The target was D-ribose pyranase from Thermotogae, an enzyme that interconverts the ring forms of ribose.

Target sequence: MKKVGILNSEISKIVADMGHMDTLAVVDLGFPIPQGVKKVDLVVDRGKPGLMEVIEILLRELKVERIILAKEMDEKSIQTKQELLKLIEKMNGPVEVVTVPHKEFKEMSKNVKGIIRTGADIPYSNVILVGGVIF

The starting design was a minibinder of 92 residues: SLANVIRVQGQINIEQILVKVPKMDIPENKVELVRKKRDGASKGSIQKTADMIPANIAALARTKATIKALKKELVRAKAEYALDVATGHHHN

The predicted pose of the binder on its target:
Amino acid sequence: MKKVGILNSEISKIVADMGHMDTLAVVDLGFPIPQGVKKVDLVVDRGKPGLMEVIEILLRELKVERIILAKEMDEKSIQTKQELLKLIEKMNGPVEVVTVPHKEFKEMSKNVKGIIRTGADIPYSNVILVGGVIF
Amino acid sequence: SLANVIRVQGQINIEQILVKVPKMDIPENKVELVRKKRDGASKGSIQKTADMIPANIAALARTKATIKALKKELVRAKAEYALDVATGHHHN
């Protein structure tokens, strides 16, 4: 069996296939997932798994150069945004943070390599991770 | 391959959405800066808004350059796929 790294086989494949500028969305429980995009549904129950624990696992193996968040987080879920940025800085180092209206975030999600659904139940607990390089 | 054409097109579509953000933010930053100076906001608050302007100008230029580079990559990817189809070496 695998002893270390990302143990989920679908997520491991997505991360292994991600090149520079490829995108991966990690979304909350209520996010409308578009047709025709690869979906990985991790939800067991409300809040399970949480956003931060899924992001932490991804950042063990994924280099990120940019993240995209909804502007609405600043008013509706600022604490979640701050926790997310702190986690990413700790595990990945500096990233470019781009905020867009949630409407535009949903439109972008139609073009991502995959979407991971979490049990997160705090409004706008969604992020698009943009793949960087290690060289 | 056709998969590579679709991937590059998806990246272009995302960047074309992203380019709208600094285009909208730059004029808003300039208006806000004028208002903060007029209203006697703190020096730190004024400087934070002032710093957003060159940051957004740089982001706009970088995003436009990225779109330009991706469009060149798309042309090459389409040409490679067309050649693969013509020679029977294509994949989905």
């Amino acid at each position: 069996m695998k002893k270390v790294g990302i143990l989920n086989s679908e997520i491991s494949k997505i991360v292994a296939d991600m090149g520079h500028m490829d995108t991966l969305a990690v979304v909350d429980l209520g996010f409308p997932i578009p047709q025709g995009v690869k979906k990985v549904d991790l939800v067991v129950d409300r809040g399970k798994p949480g956003l931060m624990e899924v992001i932490e696992i991804l950042l063990r193996e994924l280099k990120v150069e940019r993240i995209i968040l909804a502007k609405e987080m600043d008013e509706k879920s600022i604490q979640t945004k701050q926790e997310l940025l702190k986690l990413i800085e700790k595990m990945n180092g500096p990233v470019e943070v781009v905020t867009v209206p949630h409407k535009e975030f949903k439109e972008m999600s139609k073009n991502v390599k995959g979407i991971i659904r979490t049990g997160a139940d705090i409004p706008y607990s969604n992020v698009i991770l943009v793949g960087g390089v290690i060289f | 391959s056709l998969a590579n054409v679709i991937r590059v097109q998806g990246q272009i579509n995302i960047e074309q959405i992203l380019v709208k953000v600094p285009k909208m933010d730059i004029p808003e930053n300039k208006v806000e800066l004028v208002r903060k100076k007029r209203d006697g906001a703190s020096k730190g608050s004024i400087q934070k808004t002032a710093d957003m302007i060159p940051a957004n100008i740089a982001a706009l230029a970088r995003t436009k350059a990225t779109i330009k580079a991706l469009k060149k990559e798309l042309v090459r990817a389409k040409a490679e796929y067309a050649l693969d189809v013509a020679t029977g070496h294509h994949h989905n």

The site combined strands bearing the target's Met21, Asp22, Thr23, Arg66, Ile68 and Val100 with a helical surface bearing its Glu104, Glu107, Met108 and Asn111. The binder's first helix made most of the contacts, and its second touched the target's Met21 and Glu96. All structures and binding outcomes described here were computed, and none was measured experimentally. Each round mutated the best binder so far, termed the parent.

## Round 1: positions 15, 17 and 62

Once glutamate 15 was changed to leucine, isoleucine 17 to phenylalanine and arginine 62 to serine, the predicted interaction was severely undermined. No reliable pose emerged. Leucine and serine could not sustain the salt bridges to the target's Arg66 and Glu96, and the larger ring may have crowded its helix at Met108, but these effects were inseparable.

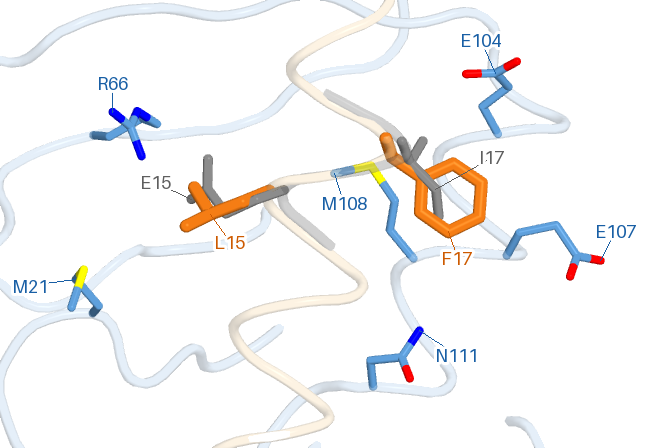
Isoleucine 17 to phenylalanine and glutamate 15 to leucine near the target's Arg66 and Met108, with old side chains gray, new ones orange and target residues blue. Here and below, any dashes link polar atoms that lie close in one sampled model; a bond that most other predictions lack is treated as absent in the text.

## Round 2: positions 7 and 25

Mutating arginine 7 to histidine and aspartate 25 to glutamate rendered the binder less potent in the prediction. Histidine offered the target's Asp22 a hydrogen bond in place of a salt bridge, while the longer glutamate let go of the target's Lys71. The binder's Gln11 also stopped packing against the target's Met21. Losing two charge pairs plausibly explained the decline.

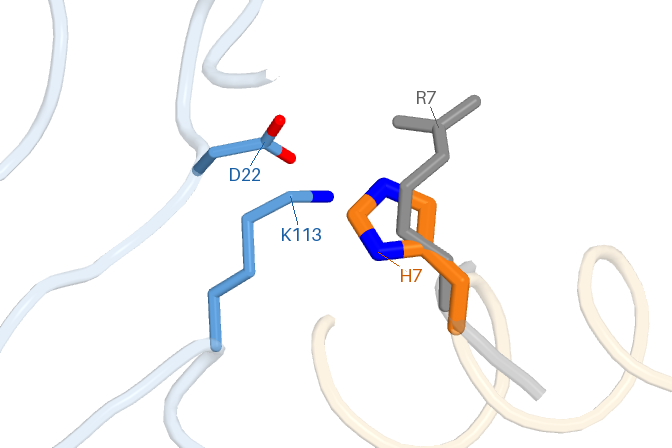
Arginine 7 to histidine, with the target's Asp22 and Lys113.

## Round 3: positions 7, 15 and 62

With arginine 7 changed to valine, glutamate 15 to aspartate and arginine 62 to glycine, the modelled interface was far worse than the parent's. The binder could not be placed with confidence. Its bridges to the target's Asp22 and Glu96 had lost their positive partners, and aspartate may have been too short to reach the target's Arg66.

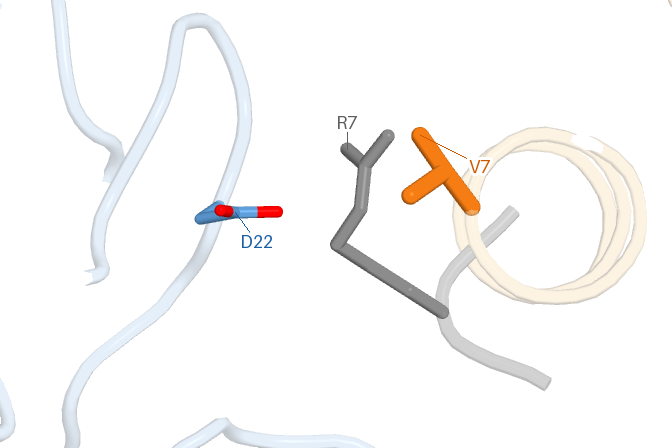
Arginine 7 to valine, with the target's Asp22.

## Round 4: position 14

For isoleucine 14 to phenylalanine, the predicted result was a gain in binding, and the variant became the parent. Isoleucine had touched the target's Thr23, Met108 and Asn111. The ring kept the first two and reached Ile68, Val112 and Ile128, apparently filling a hydrophobic hollow more completely. The binder's Leu18 gave up the target's Ile68, while its Val21 gained the target's Pro101.

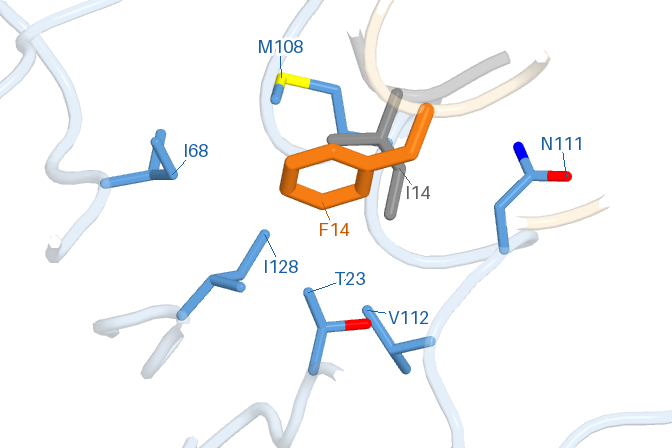
Isoleucine 14 to phenylalanine among the target's Thr23, Ile68, Met108 and Ile128.

## Round 5: positions 6 and 11

Once isoleucine 6 was changed to arginine and glutamine 11 to leucine, the predicted interaction was strengthened, and both were carried forward. Position 6 made no lasting contact in either form. Leucine surrendered a hydrogen bond to the target's Asp22 and only grazed that residue and Met21. The binder's Arg7 gained a hydrogen bond to the backbone of the target's His20, while its Phe14 slipped off the target's Ile68. These mixed shifts did not clearly explain the gain.

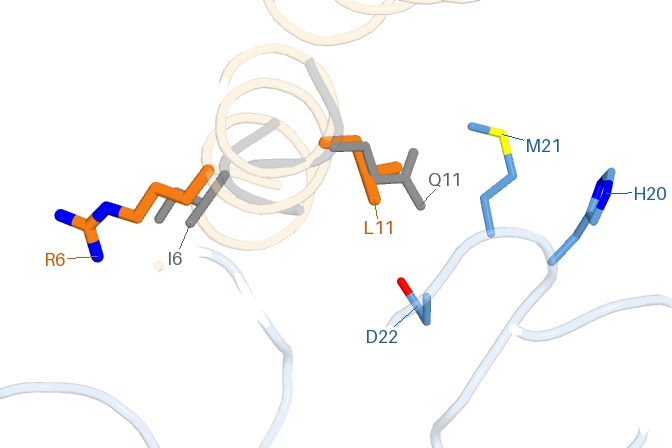
Glutamine 11 to leucine and isoleucine 6 to arginine, with the target's His20, Met21 and Asp22.

## Round 6: positions 15, 18 and 70

Mutating glutamate 15 to lysine, leucine 18 to histidine and leucine 70 to phenylalanine left the binder far less potent in the prediction, with no dependable pose. Lysine would bring a like charge toward the target's Arg66, histidine a polar ring to its Met108, and phenylalanine extra bulk near its Met21. Any of these could have contributed.

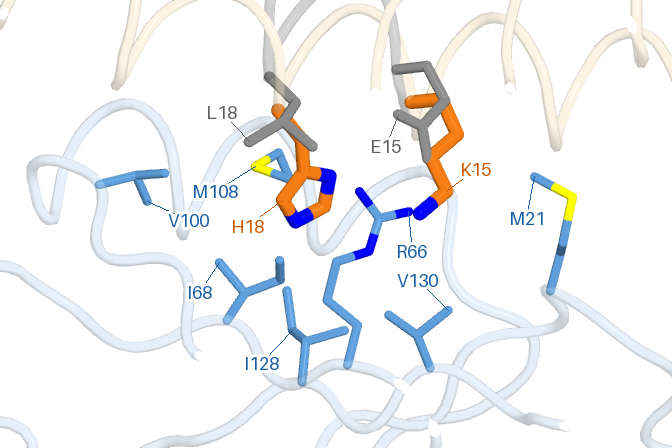
Leucine 18 to histidine and glutamate 15 to lysine, overlaid on the parent's pose near the target's Arg66 and Met108.

## Round 7: positions 18 and 25

The modelled interface for leucine 18 to methionine with aspartate 25 to glutamate was much poorer than the parent's. Yet methionine retained the target's Met108 and added Ile68 and Val98, and glutamate kept the bridge to the target's Lys71. The contacts did not account for the loss.

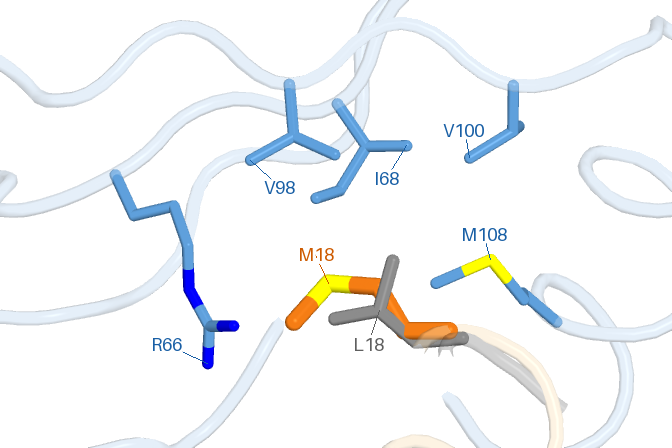
Leucine 18 to methionine near the target's Ile68, Val98 and Met108.

## Round 8: positions 10, 22 and 82

For glycine 10 to asparagine, proline 22 to tyrosine and alanine 82 to arginine, the computed result was a gain in binding, and all three entered the parent. Asparagine rested against the target's Asn111, which glycine had hardly reached, and tyrosine made a new contact with the target's Val98. Position 82 stayed out of the interface. The binder's Phe14 regained the target's Ile68, and its Lys20 and Val21 engaged the target's Glu104 through a salt bridge and packing, respectively. Replacing glycine and proline may also have steadied the helix, although no mutation could be credited alone.

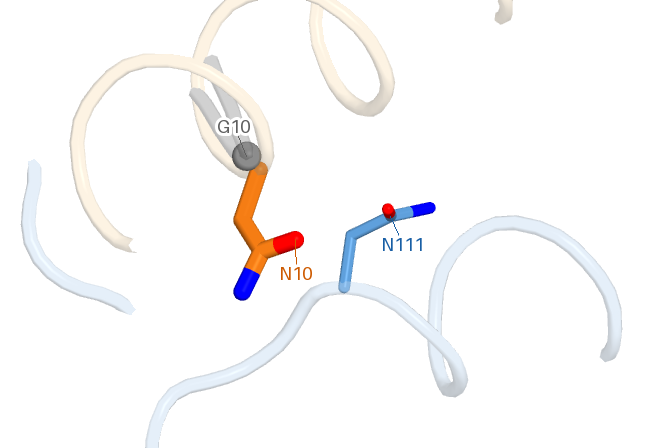
Glycine 10 to asparagine, with the target's Asn111.

## Round 9: positions 15 and 25

Once glutamate 15 was changed to proline and aspartate 25 to glutamate, the predicted interaction was greatly weakened. No credible pose remained. Proline could not pair with the target's Arg66 and, lacking a backbone amide hydrogen, probably disturbed the first helix. The effect of lengthening the partner of the target's Lys71 could not be separated.

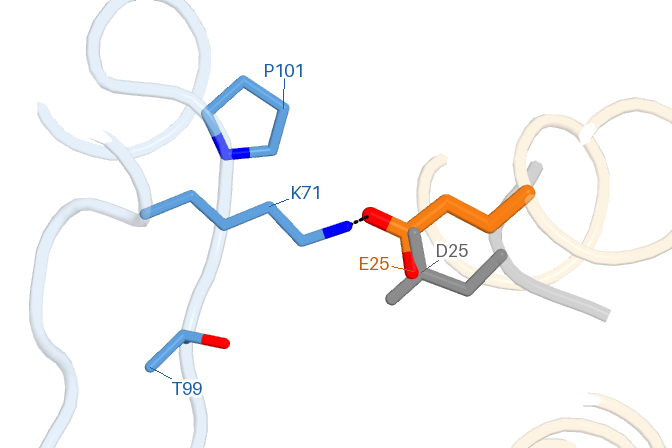
Aspartate 25 to glutamate, with the target's Lys71, Thr99 and Pro101.

## Round 10: position 10

Asparagine 10 to lysine rendered the binder about as potent as before in the prediction, and the parent was retained. Lysine lay against the target's Asn111 as asparagine had, and the binder's Phe14 now touched it too. The position seemed to accept either polar side chain.

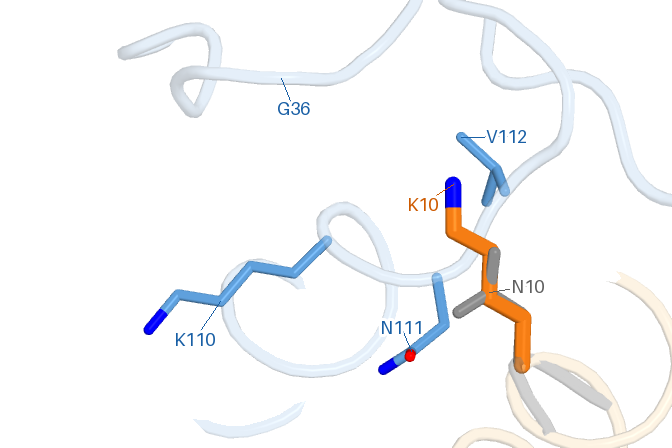
Asparagine 10 to lysine, with the target's Lys110 and Asn111.

## Round 11: positions 10 and 15

With asparagine 10 changed to serine and glutamate 15 to arginine, the modelled interface was far worse than the parent's. The binder's placement became uncertain. Serine offered less surface to the target's Asn111, and arginine presumably turned attraction to the target's Arg66 into repulsion.

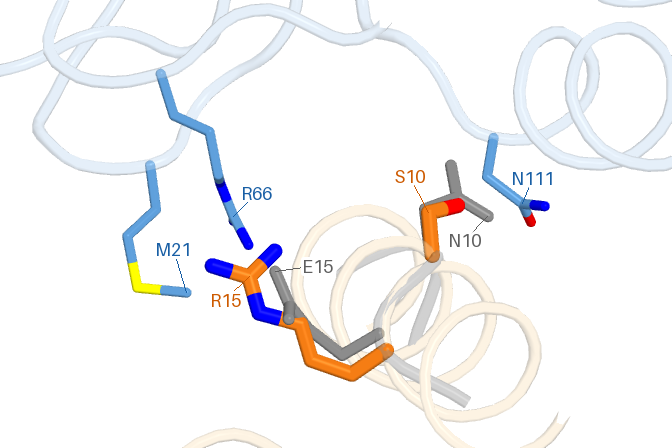
Glutamate 15 to arginine and asparagine 10 to serine, overlaid on the parent's pose near the target's Arg66 and Asn111.

## Round 12: position 17

For isoleucine 17 to valine, predicted binding was roughly at parity with the parent, which was kept. Valine still packed against the target's Glu104, Glu107 and Met108, suggesting that the missing carbon was dispensable. New contacts, including a bridge from the binder's Lys20 to the target's Glu107, brought no evident advantage.

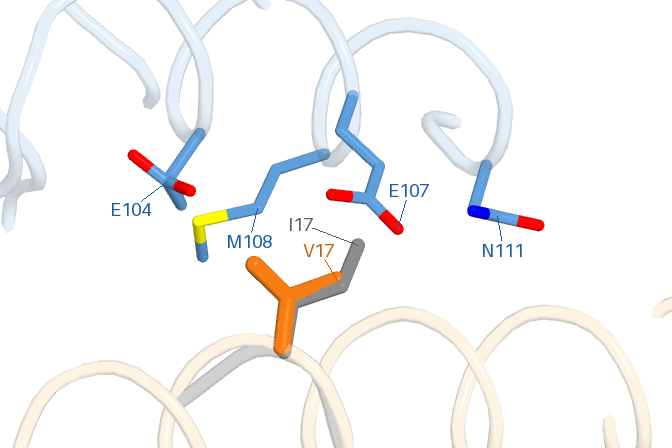
Isoleucine 17 to valine against the target's Glu104, Glu107 and Met108.

## Round 13: positions 14 and 18

Once phenylalanine 14 was changed to leucine and leucine 18 to phenylalanine, the predicted interaction was badly undermined, leaving no trustworthy pose. The exchange moved the ring one helical turn away from the target's Thr23, Ile68, Met108, Ile128 and Val130. Leucine probably underfilled that hollow, and the ring may have fitted poorly at position 18.

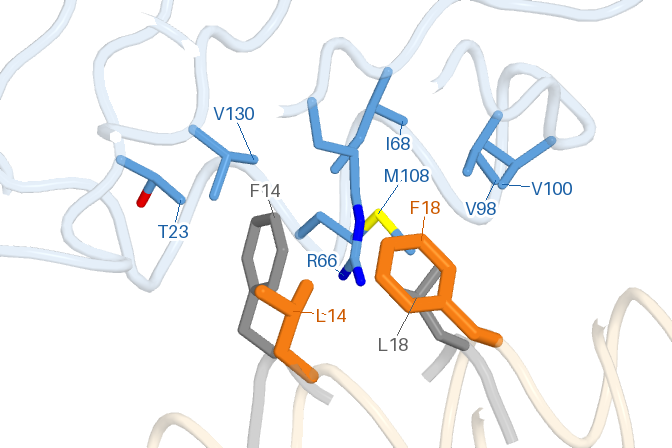
Phenylalanine 14 to leucine and leucine 18 to phenylalanine near the target's Thr23, Ile68 and Met108.

## Round 14: positions 7, 14 and 18

Mutating arginine 7 to proline, phenylalanine 14 to valine and leucine 18 to isoleucine lowered the binder's predicted potency. Proline forfeited the bridge to the target's Asp22, and valine withdrew from the hollow to touch only the target's Asn111. Isoleucine kept the target's Met108 and added Val98, which apparently did not compensate.

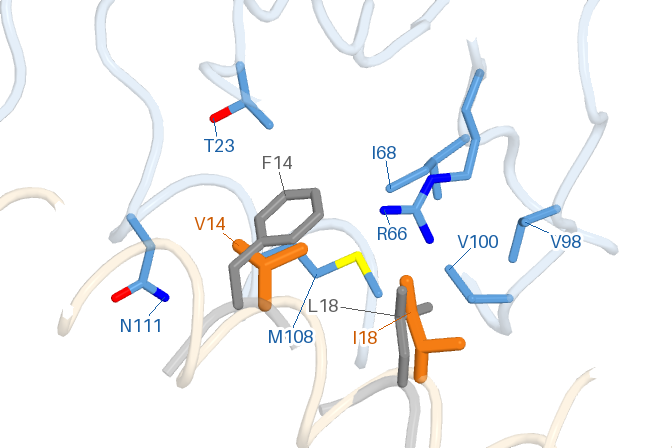
Phenylalanine 14 to valine and leucine 18 to isoleucine near the target's Val98, Met108 and Asn111.

## Round 15: position 48

The modelled interface for lysine 48 to glutamate was about equal to that of the parent, which remained in place. Neither side chain on the second helix engaged the target, probably explaining why the charge reversal mattered so little.

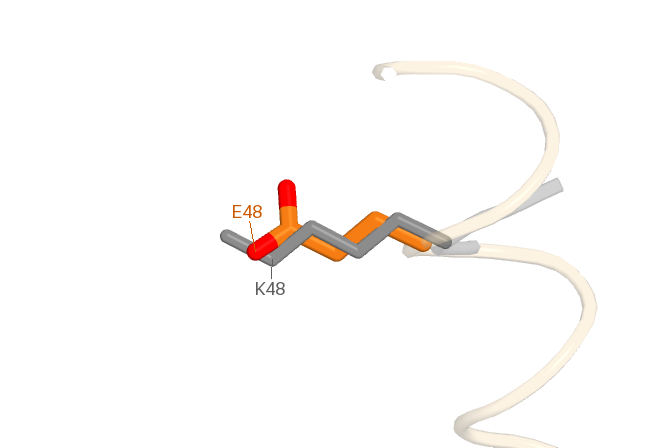
Lysine 48 to glutamate, with no target residue near enough to be drawn.

## Round 16: positions 13, 37 and 44

For asparagine 13 to arginine, lysine 37 to alanine and glycine 44 to aspartate, computed binding was essentially unchanged, and none was adopted. Arginine replaced a hydrogen bond to the target's Asn111 with packing, so that bond appeared inessential. The other two positions had no persistent target contact before or after.

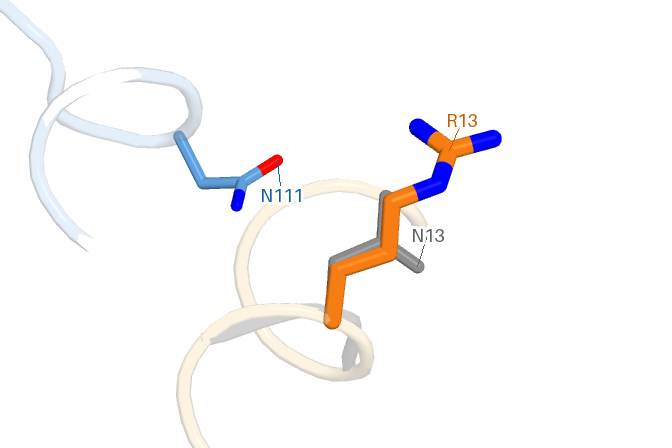
Asparagine 13 to arginine, with the target's Asn111.

## Round 17: positions 15 and 25

Once glutamate 15 was changed to arginine and aspartate 25 to asparagine, the predicted interaction was weakened. Arginine packed against the target's Met21 and hydrogen bonded to its backbone, but sat close to the like charge of the target's Arg66. Asparagine reduced the bridge with the target's Lys71 to a hydrogen bond. A new bridge from the binder's Glu28 to that lysine seemingly did not offset these costs.

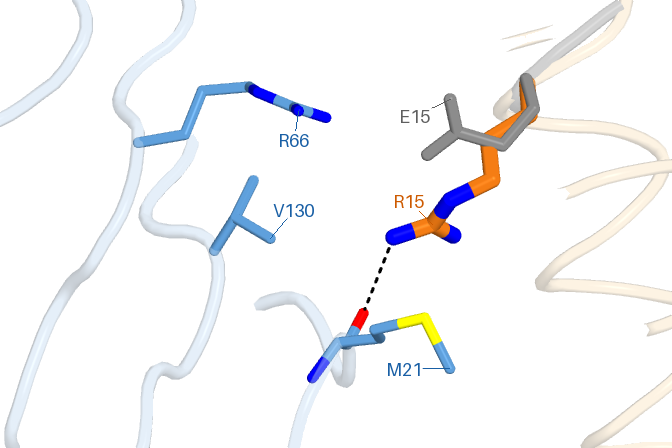
Glutamate 15 to arginine, with the target's Met21, Arg66 and Val130.

## The final design and the target's preferences

The best design was that of round 8, carrying Arg6, Asn10, Leu11, Phe14, Tyr22 and Arg82. It had a confidently modelled interface and was predicted to bind far better than the starting design.

Final sequence: SLANVRRVQNLINFEQILVKVYKMDIPENKVELVRKKRDGASKGSIQKTADMIPANIAALARTKATIKALKKELVRAKAEYRLDVATGHHHN

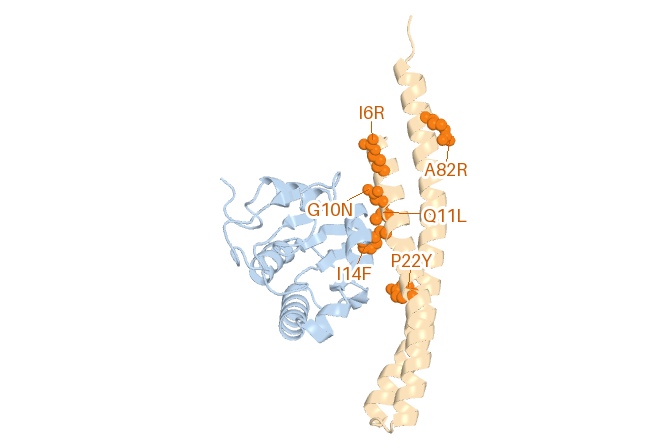
The final complex, with the target pale blue, the binder pale orange and side chains differing from the start as orange spheres.

The predictions favored a hydrophobic center on the binder's first helix. Phe14, the only gain isolated to one mutation, filled the hollow around the target's Ile68, Met108 and Ile128. Beside it, the binder was best served by isoleucine or valine at 17 and leucine at 18. Its Leu11, Val21 and Tyr22 extended the packing to the target's Met21, Val100 and Val98, respectively, while positions 10 and 13 tolerated longer polar side chains near the target's Asn111.

Around this center, the predictions favored complementary charges: the binder's Arg7, Glu15, Lys20, Asp25 and Arg62 paired with the target's Asp22, Arg66, Glu104, Lys71 and Glu96, respectively. Every variant that altered position 7, 15, 18, 25 or 62 fared worse, although always alongside other mutations. On that evidence, the changes to avoid were breaking these pairs, placing a positive charge opposite the target's Arg66, shrinking the binder's Phe14 and introducing proline into the contacting helix.